The target is UDP-N-acetylmuramoylalanyl-D-glutamate--2,6-diaminopimelate ligase from Haemophilus influenzae, possibly a single domain of it.

Target sequence: MKKLTALFNLPELKNDIELHNMVLDSRKVKAGDLFVAIKGHQVDGNQFIDSALHSGASAVVSETELSSEHLTVAFIRNVPVVKYYQLARHLSSLADVFMIRPLKI

Starting nanobody, the first parent sequence, numbered sequentially along the chain: QVQLQESGGGLVQPGGSLRLSCAASGSLSSFSIVGWYRQVPGKERELVATIVGDDDTEFADSARGRFTISRGNAKNTVYLQMNNLKPEDTAVYYCWSFKFTPRGEETWGQGTQVTVSS

Computed backbone of the complex, before any changes:
Amino acid sequence: MKKLTALFNLPELKNDIELHNMVLDSRKVKAGDLFVAIKGHQVDGNQFIDSALHSGASAVVSETELSSEHLTVAFIRNVPVVKYYQLARHLSSLADVFMIRPLKI
Amino acid sequence: QVQLQESGGGLVQPGGSLRLSCAASGSLSSFSIVGWYRQVPGKERELVATIVGDDDTEFADSARGRFTISRGNAKNTVYLQMNNLKPEDTAVYYCWSFKFTPRGEETWGQGTQVTVSS
């Protein structure tokens, strides 16, 4: 299992999170998953964060349009939501960490 | 910027073992992701193994049970121990590192040739 702070430098995070898998479709989220919210051409995945949390996501990484020198984290229902600039550009690297080969974007 | 240098490649008979090393020019942070890819000429580079943190490892199906990946004590070096090598393992092996900084930091080594042949 992956730890959230082994993926992201989050010094503000008081309690680390163990992650099972990564998921881009909120309808497929299971307890312990990392929900990956990216902006698509037709659908902005960020609008499904609340649904993913209700399905038991333990963390979210959310695409932001704002560049920053540091990662920012917000908490929604006590779940960390990591804001990451141009997240879609790094999806293959993130998927490789979870060994998810069939992820196609 | 971290630079990566592979070593340990070479010619080995089927059933043999090799240990690849990936040395970083600086310290790899605790949130640096390190992995090994391999590429056969004319084919896409494929992921072989990753290590996240100190001991969170994953392997491609082709490597599972035969290869292990580890960090050295100083965490500047990552090793790929390859056992029971097969001709299909013949490839250039690349060390790869990624860090989820706000801009994303990706680094590749130069590659080391592994040849498994009778």
């Amino acid at each position: 299992m992956k730890k959230l702070t082994a993926l992201f430098n989050l010094p503000e995070l008081k309690n680390d999170i163990e992650l099972h898998n990564m998921v881009l479709d909120s309808r497929k989220v299971k307890a312990g998953d990392l929900f990956v919210a990216i902006k698509g051409h037709q659908v902005d995945g960020n609008q499904f964060i609340d649904s993913a949390l209700h399905s038991g996501a333990s963390a979210v990484v959310s695409e932001t349009e704002l560049s920053s020198e540091h990662l920012t984290v917000a908490f929604i229902r006590n779940v960390p939501v990591v804001k990451y600039y141009q997240l879609a550009r790094h999806l293959s690297s993130l998927a490789d960490v979870f060994m998810i080969r069939p992820l196609k974007i | 910027q971290v630079q990566l240098q592979e070593s340990g490649g070479g010619l080995v008979q089927p059933g043999g073992s090799l240990r690849l090393s990936c040395a970083a020019s600086g310290s790899l942070s605790s949130f640096s992701i390190v992995g090994w890819y391999r590429q056969v000429p004319g084919k896409e580079r494929e992921l072989v193994a990753t290590i996240v943190g100190d001991d969170d490892t994953e392997f491609a199906d082709s490597a599972r049970g035969r290869f292990t990946i580890s960090r050295g004590n100083a965490k500047n070096t990552v090793y790929l121990q390859m056992n029971n090598l097969k001709p299909e393992d013949t490839a250039v092996y690349y060390c790869w590192s990624f860090k989820f900084t706000p801009r994303g930091e990706e680094t590749w080594g130069q590659g080391t040739q592994v040849t498994v042949s009778s």

All structures and effects described here were computed from modelled interfaces; none was measured by experiment.

## G53A/E106H

What happens when Gly53 in CDR2 becomes alanine and Glu106 in CDR3 becomes histidine?

Prediction: this design is predicted to diminish binding, so the parent sequence stays. In the parent, Gly53 lies only lightly against target Ala6, and Glu106 lightly against target Ser93. The new side chains could not be placed reliably, so the contacts neither explain the loss nor show which replacement causes it.

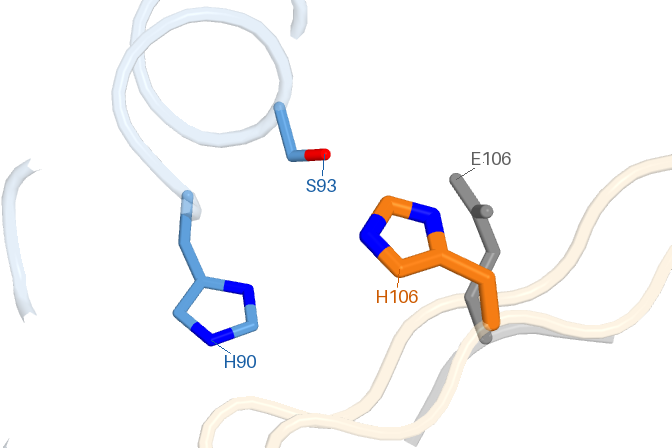
E106H in close-up, with the old side chain gray, the new one orange, and target residues His90 and Ser93 blue. Throughout, dashed lines are the polar contacts of just the one model drawn; the text goes by what most predictions agree on, which may be fewer bonds.

## D56Y

Asp56 sits in CDR2. What does a tyrosine do in its place?

Prediction: it is predicted to diminish binding severely. The Asp56 side chain forms a salt bridge with target Lys2, hydrogen-bonds to that residue's backbone and packs against it. Tyrosine's placement is uncertain, but it carries no negative charge to pair with the lysine, which probably accounts for much of the loss.

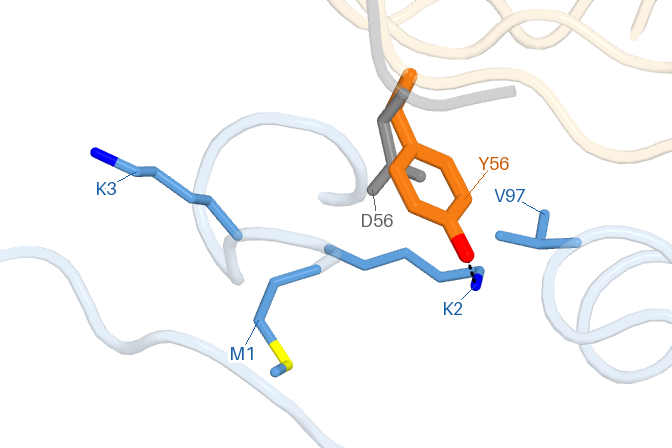
D56Y in close-up, near target residues Met1, Lys2, Lys3 and Val97.

## T101F

How does the interface respond if Thr101, in CDR3, is replaced by phenylalanine?

Prediction: the replacement is predicted to diminish binding. Thr101 contributes a hydrogen bond from its own backbone to target Tyr84. Phenylalanine is much larger and may disturb that arrangement, but its modelled position is too uncertain to confirm this.

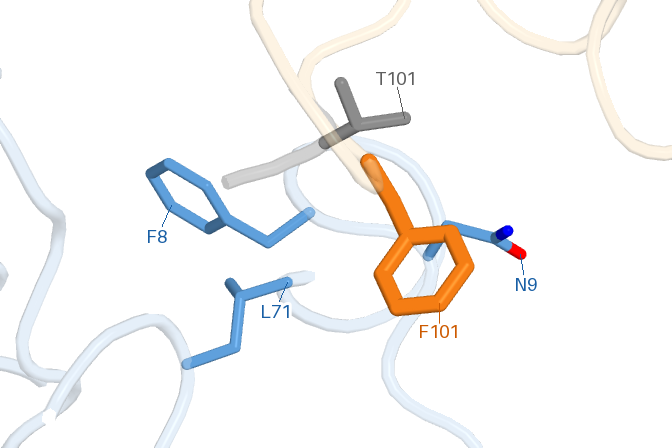
T101F in close-up, near target residues Phe8, Asn9 and Leu71.

## S30T/F31L

Two neighbours in CDR1 change together: Ser30 to threonine and Phe31 to leucine. Does the pair help or hurt?

Prediction: the pair is predicted to boost binding, and this design becomes the parent sequence. That is not obvious from the contacts. Ser30 had only grazed target Ala6, while Phe31 had packed against target Asn9; neither new side chain holds a lasting target contact. Nearby, the binder's Ser32 gains a side-chain hydrogen bond to the backbone of Ala6, which may contribute. The separate effects remain unknown.

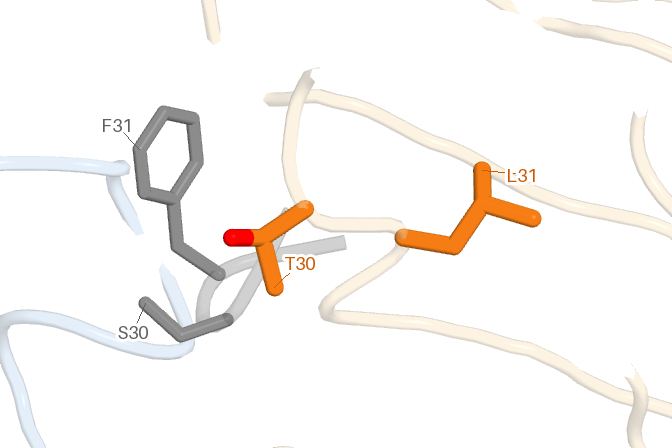
S30T and F31L in close-up, the old binder laid onto the new pose; no target residue is close enough to be drawn.

## F100W/T101L

Now two adjacent CDR3 residues change: Phe100 to tryptophan and Thr101 to leucine. What follows?

Prediction: binding is predicted to diminish. Phe100 had packed on target Leu7, Phe8, Tyr84 and Leu94. Trp100 instead packs on Phe8, Tyr84, Leu87 and His90, and hydrogen-bonds to Leu7 and Tyr84. Leu101 packs on target His70 and Leu71 but gives up Thr101's backbone bond to Tyr84. Meanwhile, the binder's Pro102 loses its packing on target Ser68, Glu69 and His70. The bulkier side chains may gain contacts at their neighbour's expense, though the pair cannot be separated.

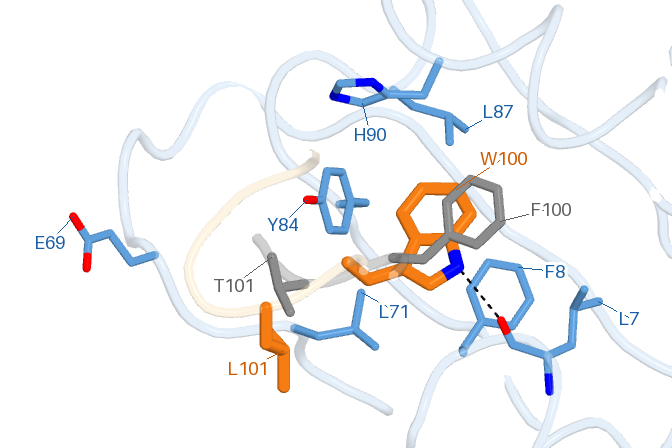
F100W and T101L in close-up, among target residues Leu7, Phe8, Glu69, Leu71, Tyr84, Leu87 and His90.

## F98L

Phe98 is another CDR3 aromatic. Can leucine stand in for it?

Prediction: leucine is predicted to diminish binding. Phe98 packs on target His90 and Ser93, whereas Leu98 keeps only Ser93. The binder's Phe100 picks up packing on His90, but evidently not enough to compensate. A likely reason is the loss of a broad aromatic surface beside the histidine.

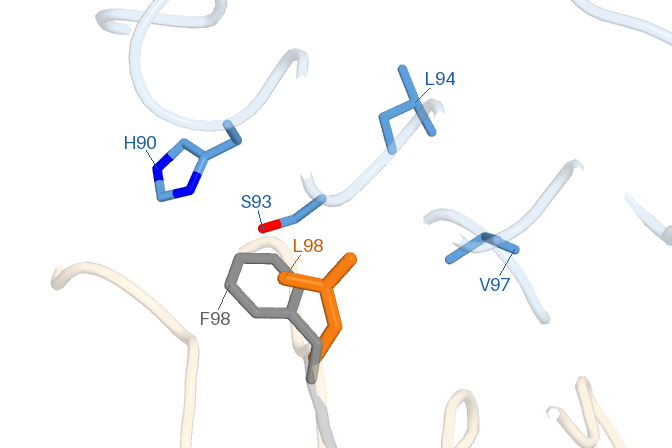
F98L in close-up, near target residues His90, Ser93, Leu94 and Val97.

## F98T/R103T

What if Phe98 becomes threonine while Arg103, further along CDR3, becomes threonine too?

Prediction: this design is predicted to diminish binding strongly. Thr98 holds no lasting contact where Phe98 had packed on target His90 and Ser93. Arg103 had only brushed His90; Thr103 lies lightly against Ser67, Ser68 and Glu69. The binder also shifts, losing Ser32's bond to Ala6 and Val52's packing on Lys2. Threonine is probably too small and polar to replace the phenylalanine, but R103T may share the blame.

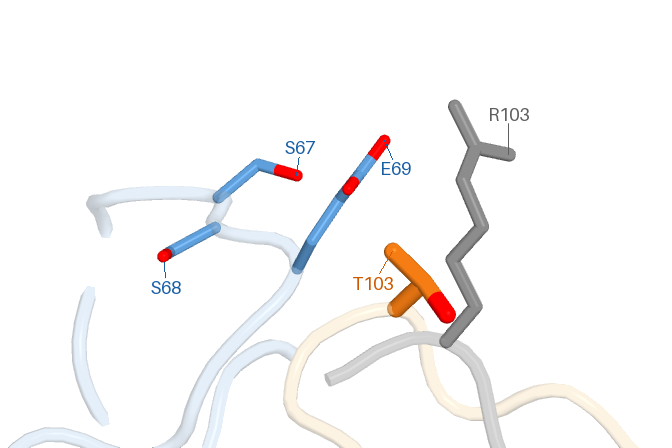
R103T in close-up, near target residues Ser67, Ser68 and Glu69.

## F59Y

Phe59 lies in CDR2. Does exchanging it for tyrosine matter?

Prediction: binding is predicted to stay about the same, and the parent sequence is kept. Both side chains touch target Met99 only lightly. Tyrosine keeps the aromatic ring and adds a hydroxyl group, a small change at a lightly used contact.

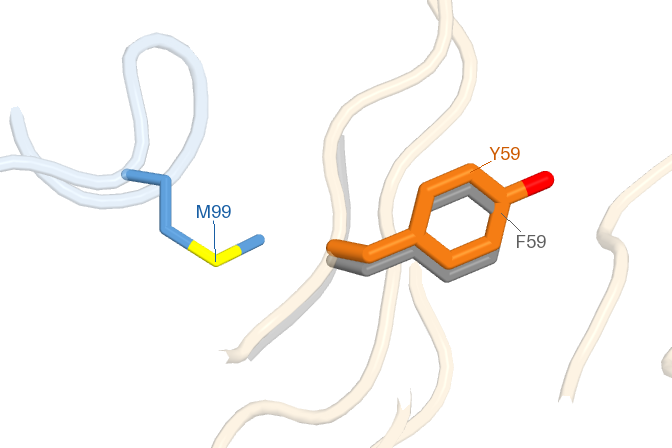
F59Y in close-up, near target residue Met99.

## F100K

Phe100 in CDR3 packs on target Leu7, Phe8, Tyr84 and Leu94. What if it becomes lysine?

Prediction: lysine is predicted to boost binding, and this design becomes the parent sequence. The Lys100 side chain hydrogen-bonds to the backbone of target Thr5 and packs on Leu7, Phe8 and Asn9; its backbone also bonds with that of Asn9. The binder shifts, and its Leu47 now packs on target Val97 and Ile100, though Ser32's bond to Ala6 is lost. Lysine plausibly suits this edge because its long chain offers both greasy and polar contact.

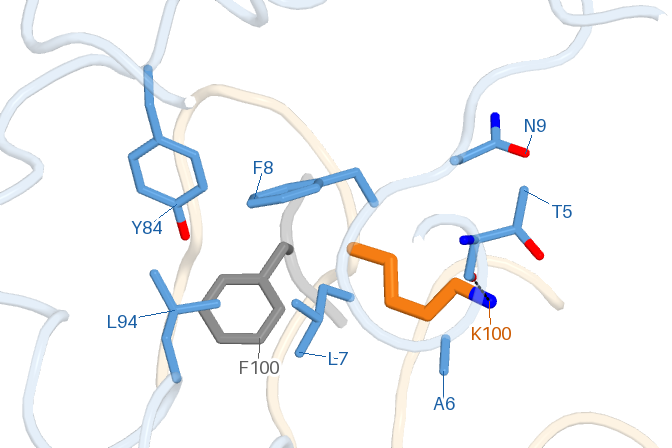
F100K in close-up, among target residues Thr5, Ala6, Leu7, Phe8, Asn9, Tyr84 and Leu94.

## T50H/F59Y

In the shifted pose, Thr50 of CDR2 becomes histidine and Phe59 becomes tyrosine. What is the result?

Prediction: the combination is predicted to diminish binding greatly. His50 packs on target Val97 as well as Ile100, which Thr50 already touched. Tyr59 preserves the backbone bond with target Arg101 and the packing on Leu103. Elsewhere, the binder's Glu106 loses its packing on His90. The contacts do not explain so large a drop. F59Y alone was neutral in an earlier pose, so the bulkier histidine is a suspect, not a proven cause.

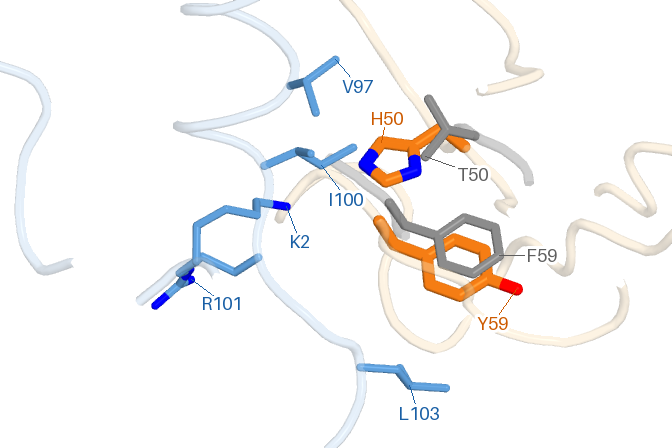
T50H and F59Y in close-up, near target residues Lys2, Val97, Ile100, Arg101 and Leu103.

## L31F/E58Y

Leu31 in CDR1 returns to phenylalanine, and Glu58 in CDR2 becomes tyrosine. Is this an even trade?

Prediction: it is predicted to diminish binding. Either residue at position 31 packs on target Asn9. Glu58 forms a salt bridge with target Lys2 and packs on Ile100, Arg101 and Pro102; Tyr58 packs on all of them but cannot form the salt bridge. That lost charge pairing is a reasonable explanation, although the two replacements were not tested apart.

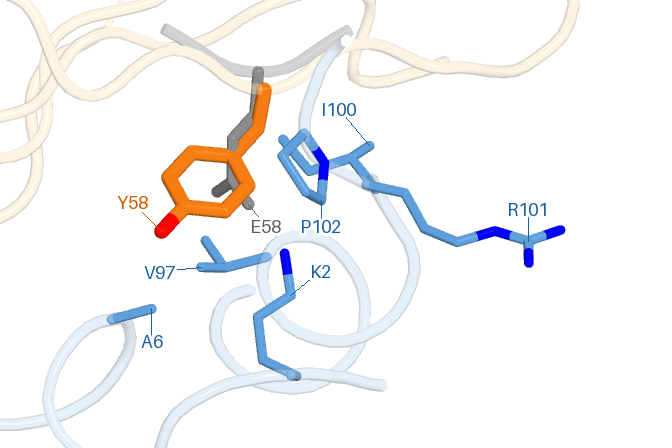
E58Y in close-up, among target residues Lys2, Ala6, Val97, Ile100, Arg101 and Pro102.

## T57S/G104K

Thr57 in CDR2 becomes serine, and Gly104 in CDR3 becomes lysine. How does this design fare?

Prediction: binding is predicted to diminish. Position 57 makes only light contact with the target before and after. Gly104 uses its backbone to hydrogen-bond to target His90; Lys104 packs on Tyr84 and His90 without that bond. The binder's Pro102 also loses its backbone bond with target Tyr85. The added bulk at 104 may disturb these links, but the pair leaves the cause open.

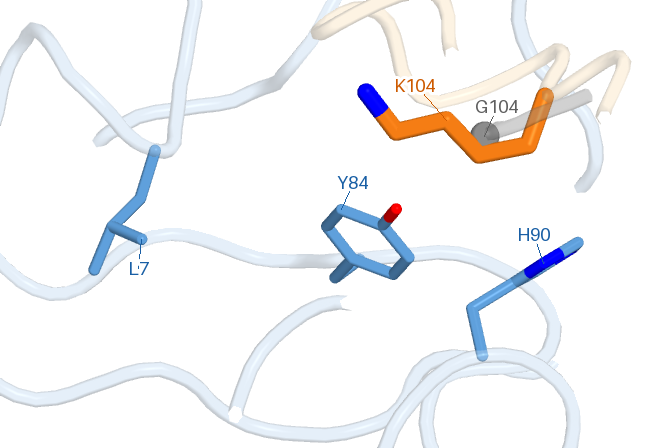
G104K in close-up, near target residues Leu7, Tyr84 and His90.

## G104L/E106R

What if Gly104 becomes leucine and Glu106 becomes arginine, both in CDR3?

Prediction: this design is predicted to diminish binding sharply, despite attractive new contacts. Leu104 packs on target Phe8, Tyr84, His90 and Leu94, and its backbone bonds to Tyr84 and His90. Glu106 had bonded to His90 and Ser93; Arg106 instead bonds to Ser92 and forms a salt bridge with Asp96. But the binder shifts, and its Tyr37 loses a hydrogen bond to Asp96 while Leu47 loses packing on Asp96 and Val97. Local gains may cost more than they return.

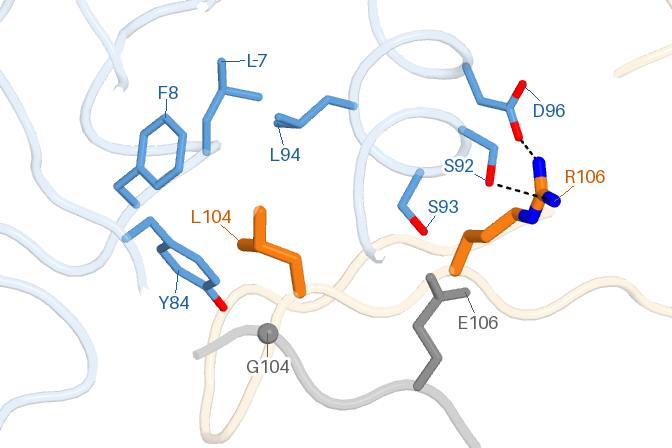
G104L and E106R in close-up, among target residues Leu7, Phe8, Tyr84, Ser92, Ser93, Leu94 and Asp96.

## G104N

Suppose Gly104 alone becomes asparagine. What changes?

Prediction: asparagine is predicted to diminish binding. It packs on target Tyr84 but loses the glycine's backbone hydrogen bond to His90, and Pro102's backbone bond with Tyr85 disappears too. The likely lesson is that any side chain here risks disturbing nearby backbone bonding.

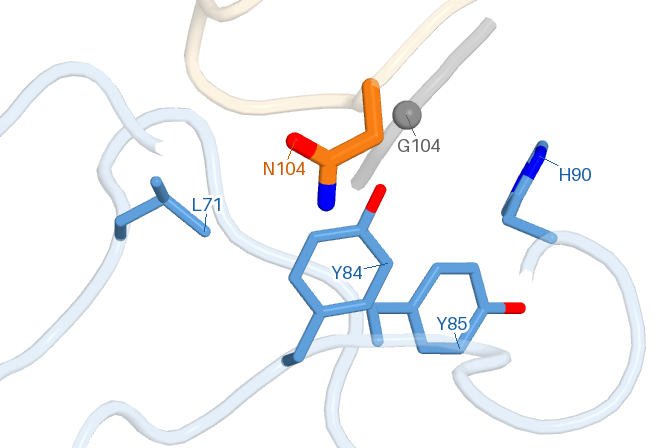
G104N in close-up, near target residues Leu71, Tyr84, Tyr85 and His90.

## P102A

Is the proline at CDR3 position 102 needed, or will alanine do?

Prediction: alanine is predicted to leave binding about the same. Pro102 packs on target His70 and Leu71 and shares a backbone bond with Tyr85. Ala102 loses that bond but keeps the packing and adds Ser68. The retained small, nonpolar contact may offset the loss.

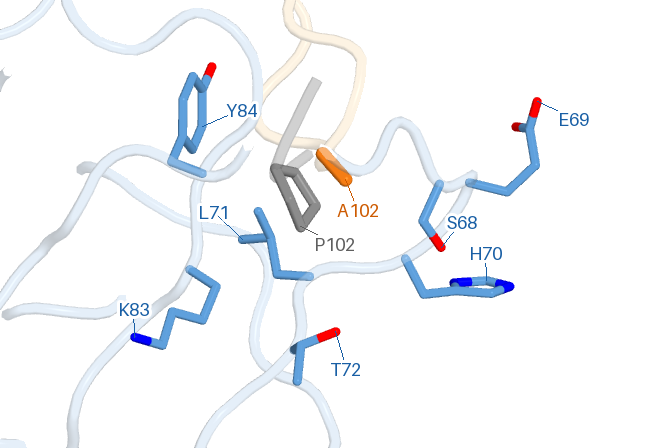
P102A in close-up, among target residues Ser68, Glu69, His70, Leu71, Thr72, Lys83 and Tyr84.

## R103V

Arg103 in CDR3 now becomes valine. Does losing its charge matter?

Prediction: binding is predicted to hold roughly steady. Arg103 packs on target Ser68 and forms a salt bridge with Glu69; Val103 keeps only the packing. This charge pair therefore seems to add little overall, perhaps because it is offset by the cost of burying charge.

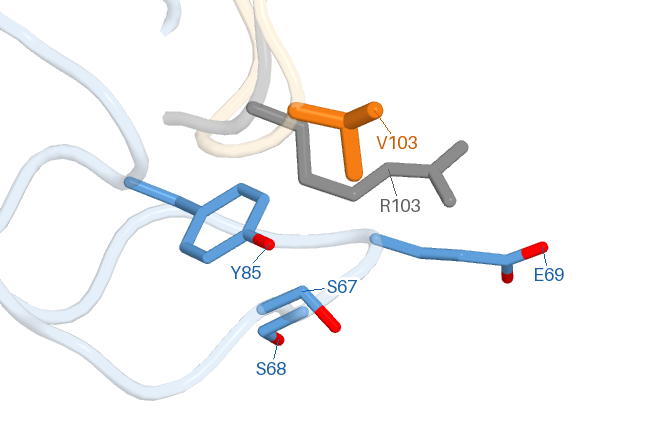
R103V in close-up, near target residues Ser67, Ser68, Glu69 and Tyr85.

## E58D

Glu58 becomes aspartate, a shorter side chain with the same charge. Is the length important?

Prediction: the replacement is predicted to make little difference to binding. Asp58 keeps the salt bridge with target Lys2 and the packing on Ile100, Arg101 and Pro102. Preserving the negative charge probably matters more than the exact length.

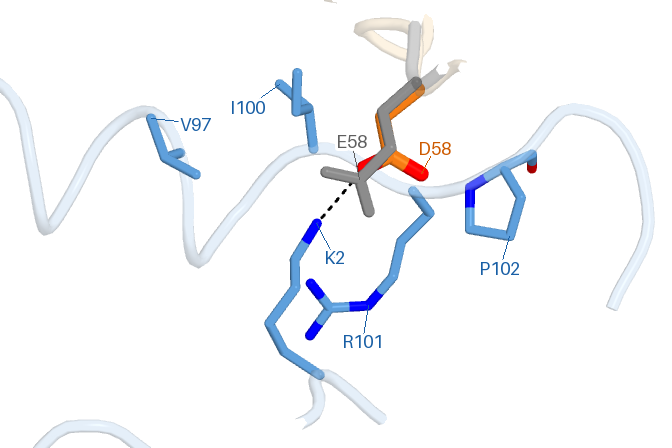
E58D in close-up, among target residues Lys2, Val97, Ile100, Arg101 and Pro102.

## K100S/G104Q

Lys100 becomes serine and Gly104 becomes glutamine, both in CDR3. What does the model expect?

Prediction: a large drop; the pair is predicted to diminish binding. Ser100 merely grazes target Asn9, losing Lys100's bonds to Thr5 and Asn9 and its packing on Leu7 and Phe8. Gln104 packs on Tyr84 but lacks glycine's backbone bond to His90. The binder shifts, and Glu58 loses its salt bridge with Lys2. Serine is probably too short to replace lysine, though both replacements may contribute.

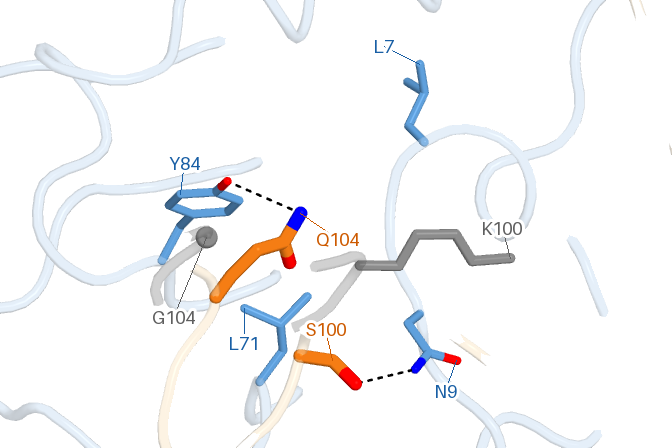
K100S and G104Q in close-up, the old binder laid onto the new pose, near target residues Leu7, Asn9, Leu71 and Tyr84.

## L31D

Finally, Leu31 in CDR1 becomes aspartate. Does a charge matter here?

Prediction: binding is predicted to be nearly unchanged. Leu31 packs on target Asn9, while Asp31 touches it only lightly. Asn9 is polar, so a greasy partner is probably not essential.

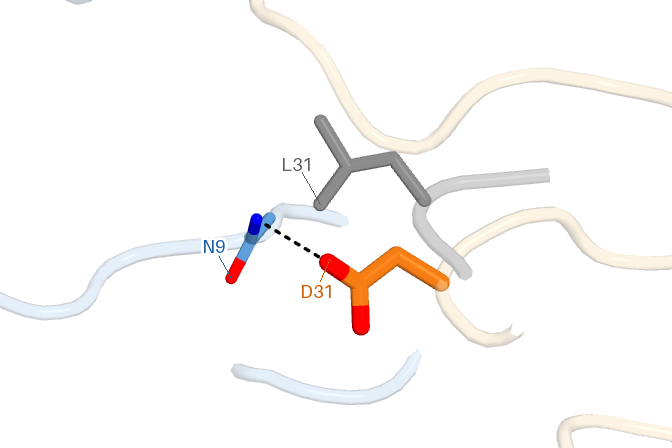
L31D in close-up, near target residue Asn9.

## The resulting sequence

The overall best design carries S30T, F31L and F100K. It is predicted to bind far better than the starting nanobody, with moderate confidence in its modelled interface.

Final sequence: QVQLQESGGGLVQPGGSLRLSCAASGSLSTLSIVGWYRQVPGKERELVATIVGDDDTEFADSARGRFTISRGNAKNTVYLQMNNLKPEDTAVYYCWSFKKTPRGEETWGQGTQVTVSS

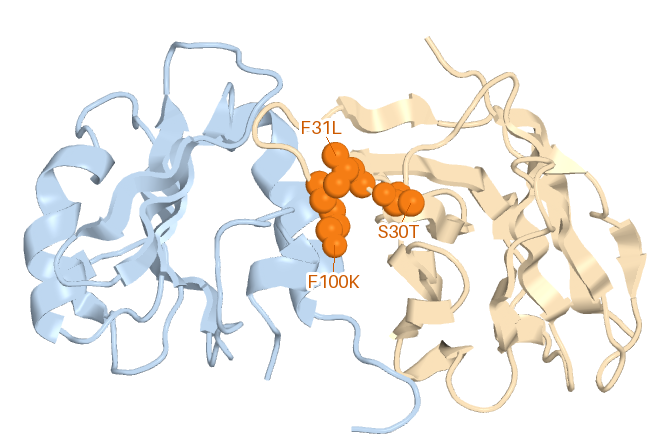
The whole final complex, with the target pale blue, the binder pale orange, and the side chains that differ from the start shown as orange spheres.

## What this target wants from a binder

The predictions favor negative charge in CDR2 facing target Lys2. Asp56 should stay acidic, while position 58 accepts glutamate or aspartate. In CDR3, they favor a broad aromatic at 98 beside His90 and a long, flexible lysine at 100 reaching Thr5, Leu7, Phe8 and Asn9. Glycine is the safest choice at 104: every replacement tried there fared worse, although only asparagine was tested alone. Thr101 and Glu106 are also best kept, with less certainty about why.

Other positions look more forgiving. Position 31 tolerates leucine or aspartate, 102 proline or alanine, and 103 arginine or valine. Phe59 accepted tyrosine when tested alone. The predictions advise against removing the acids near Lys2, shrinking Phe98, or adding bulk at 104. They also urge caution with histidine at 50, and with any new contact that shifts the whole binder.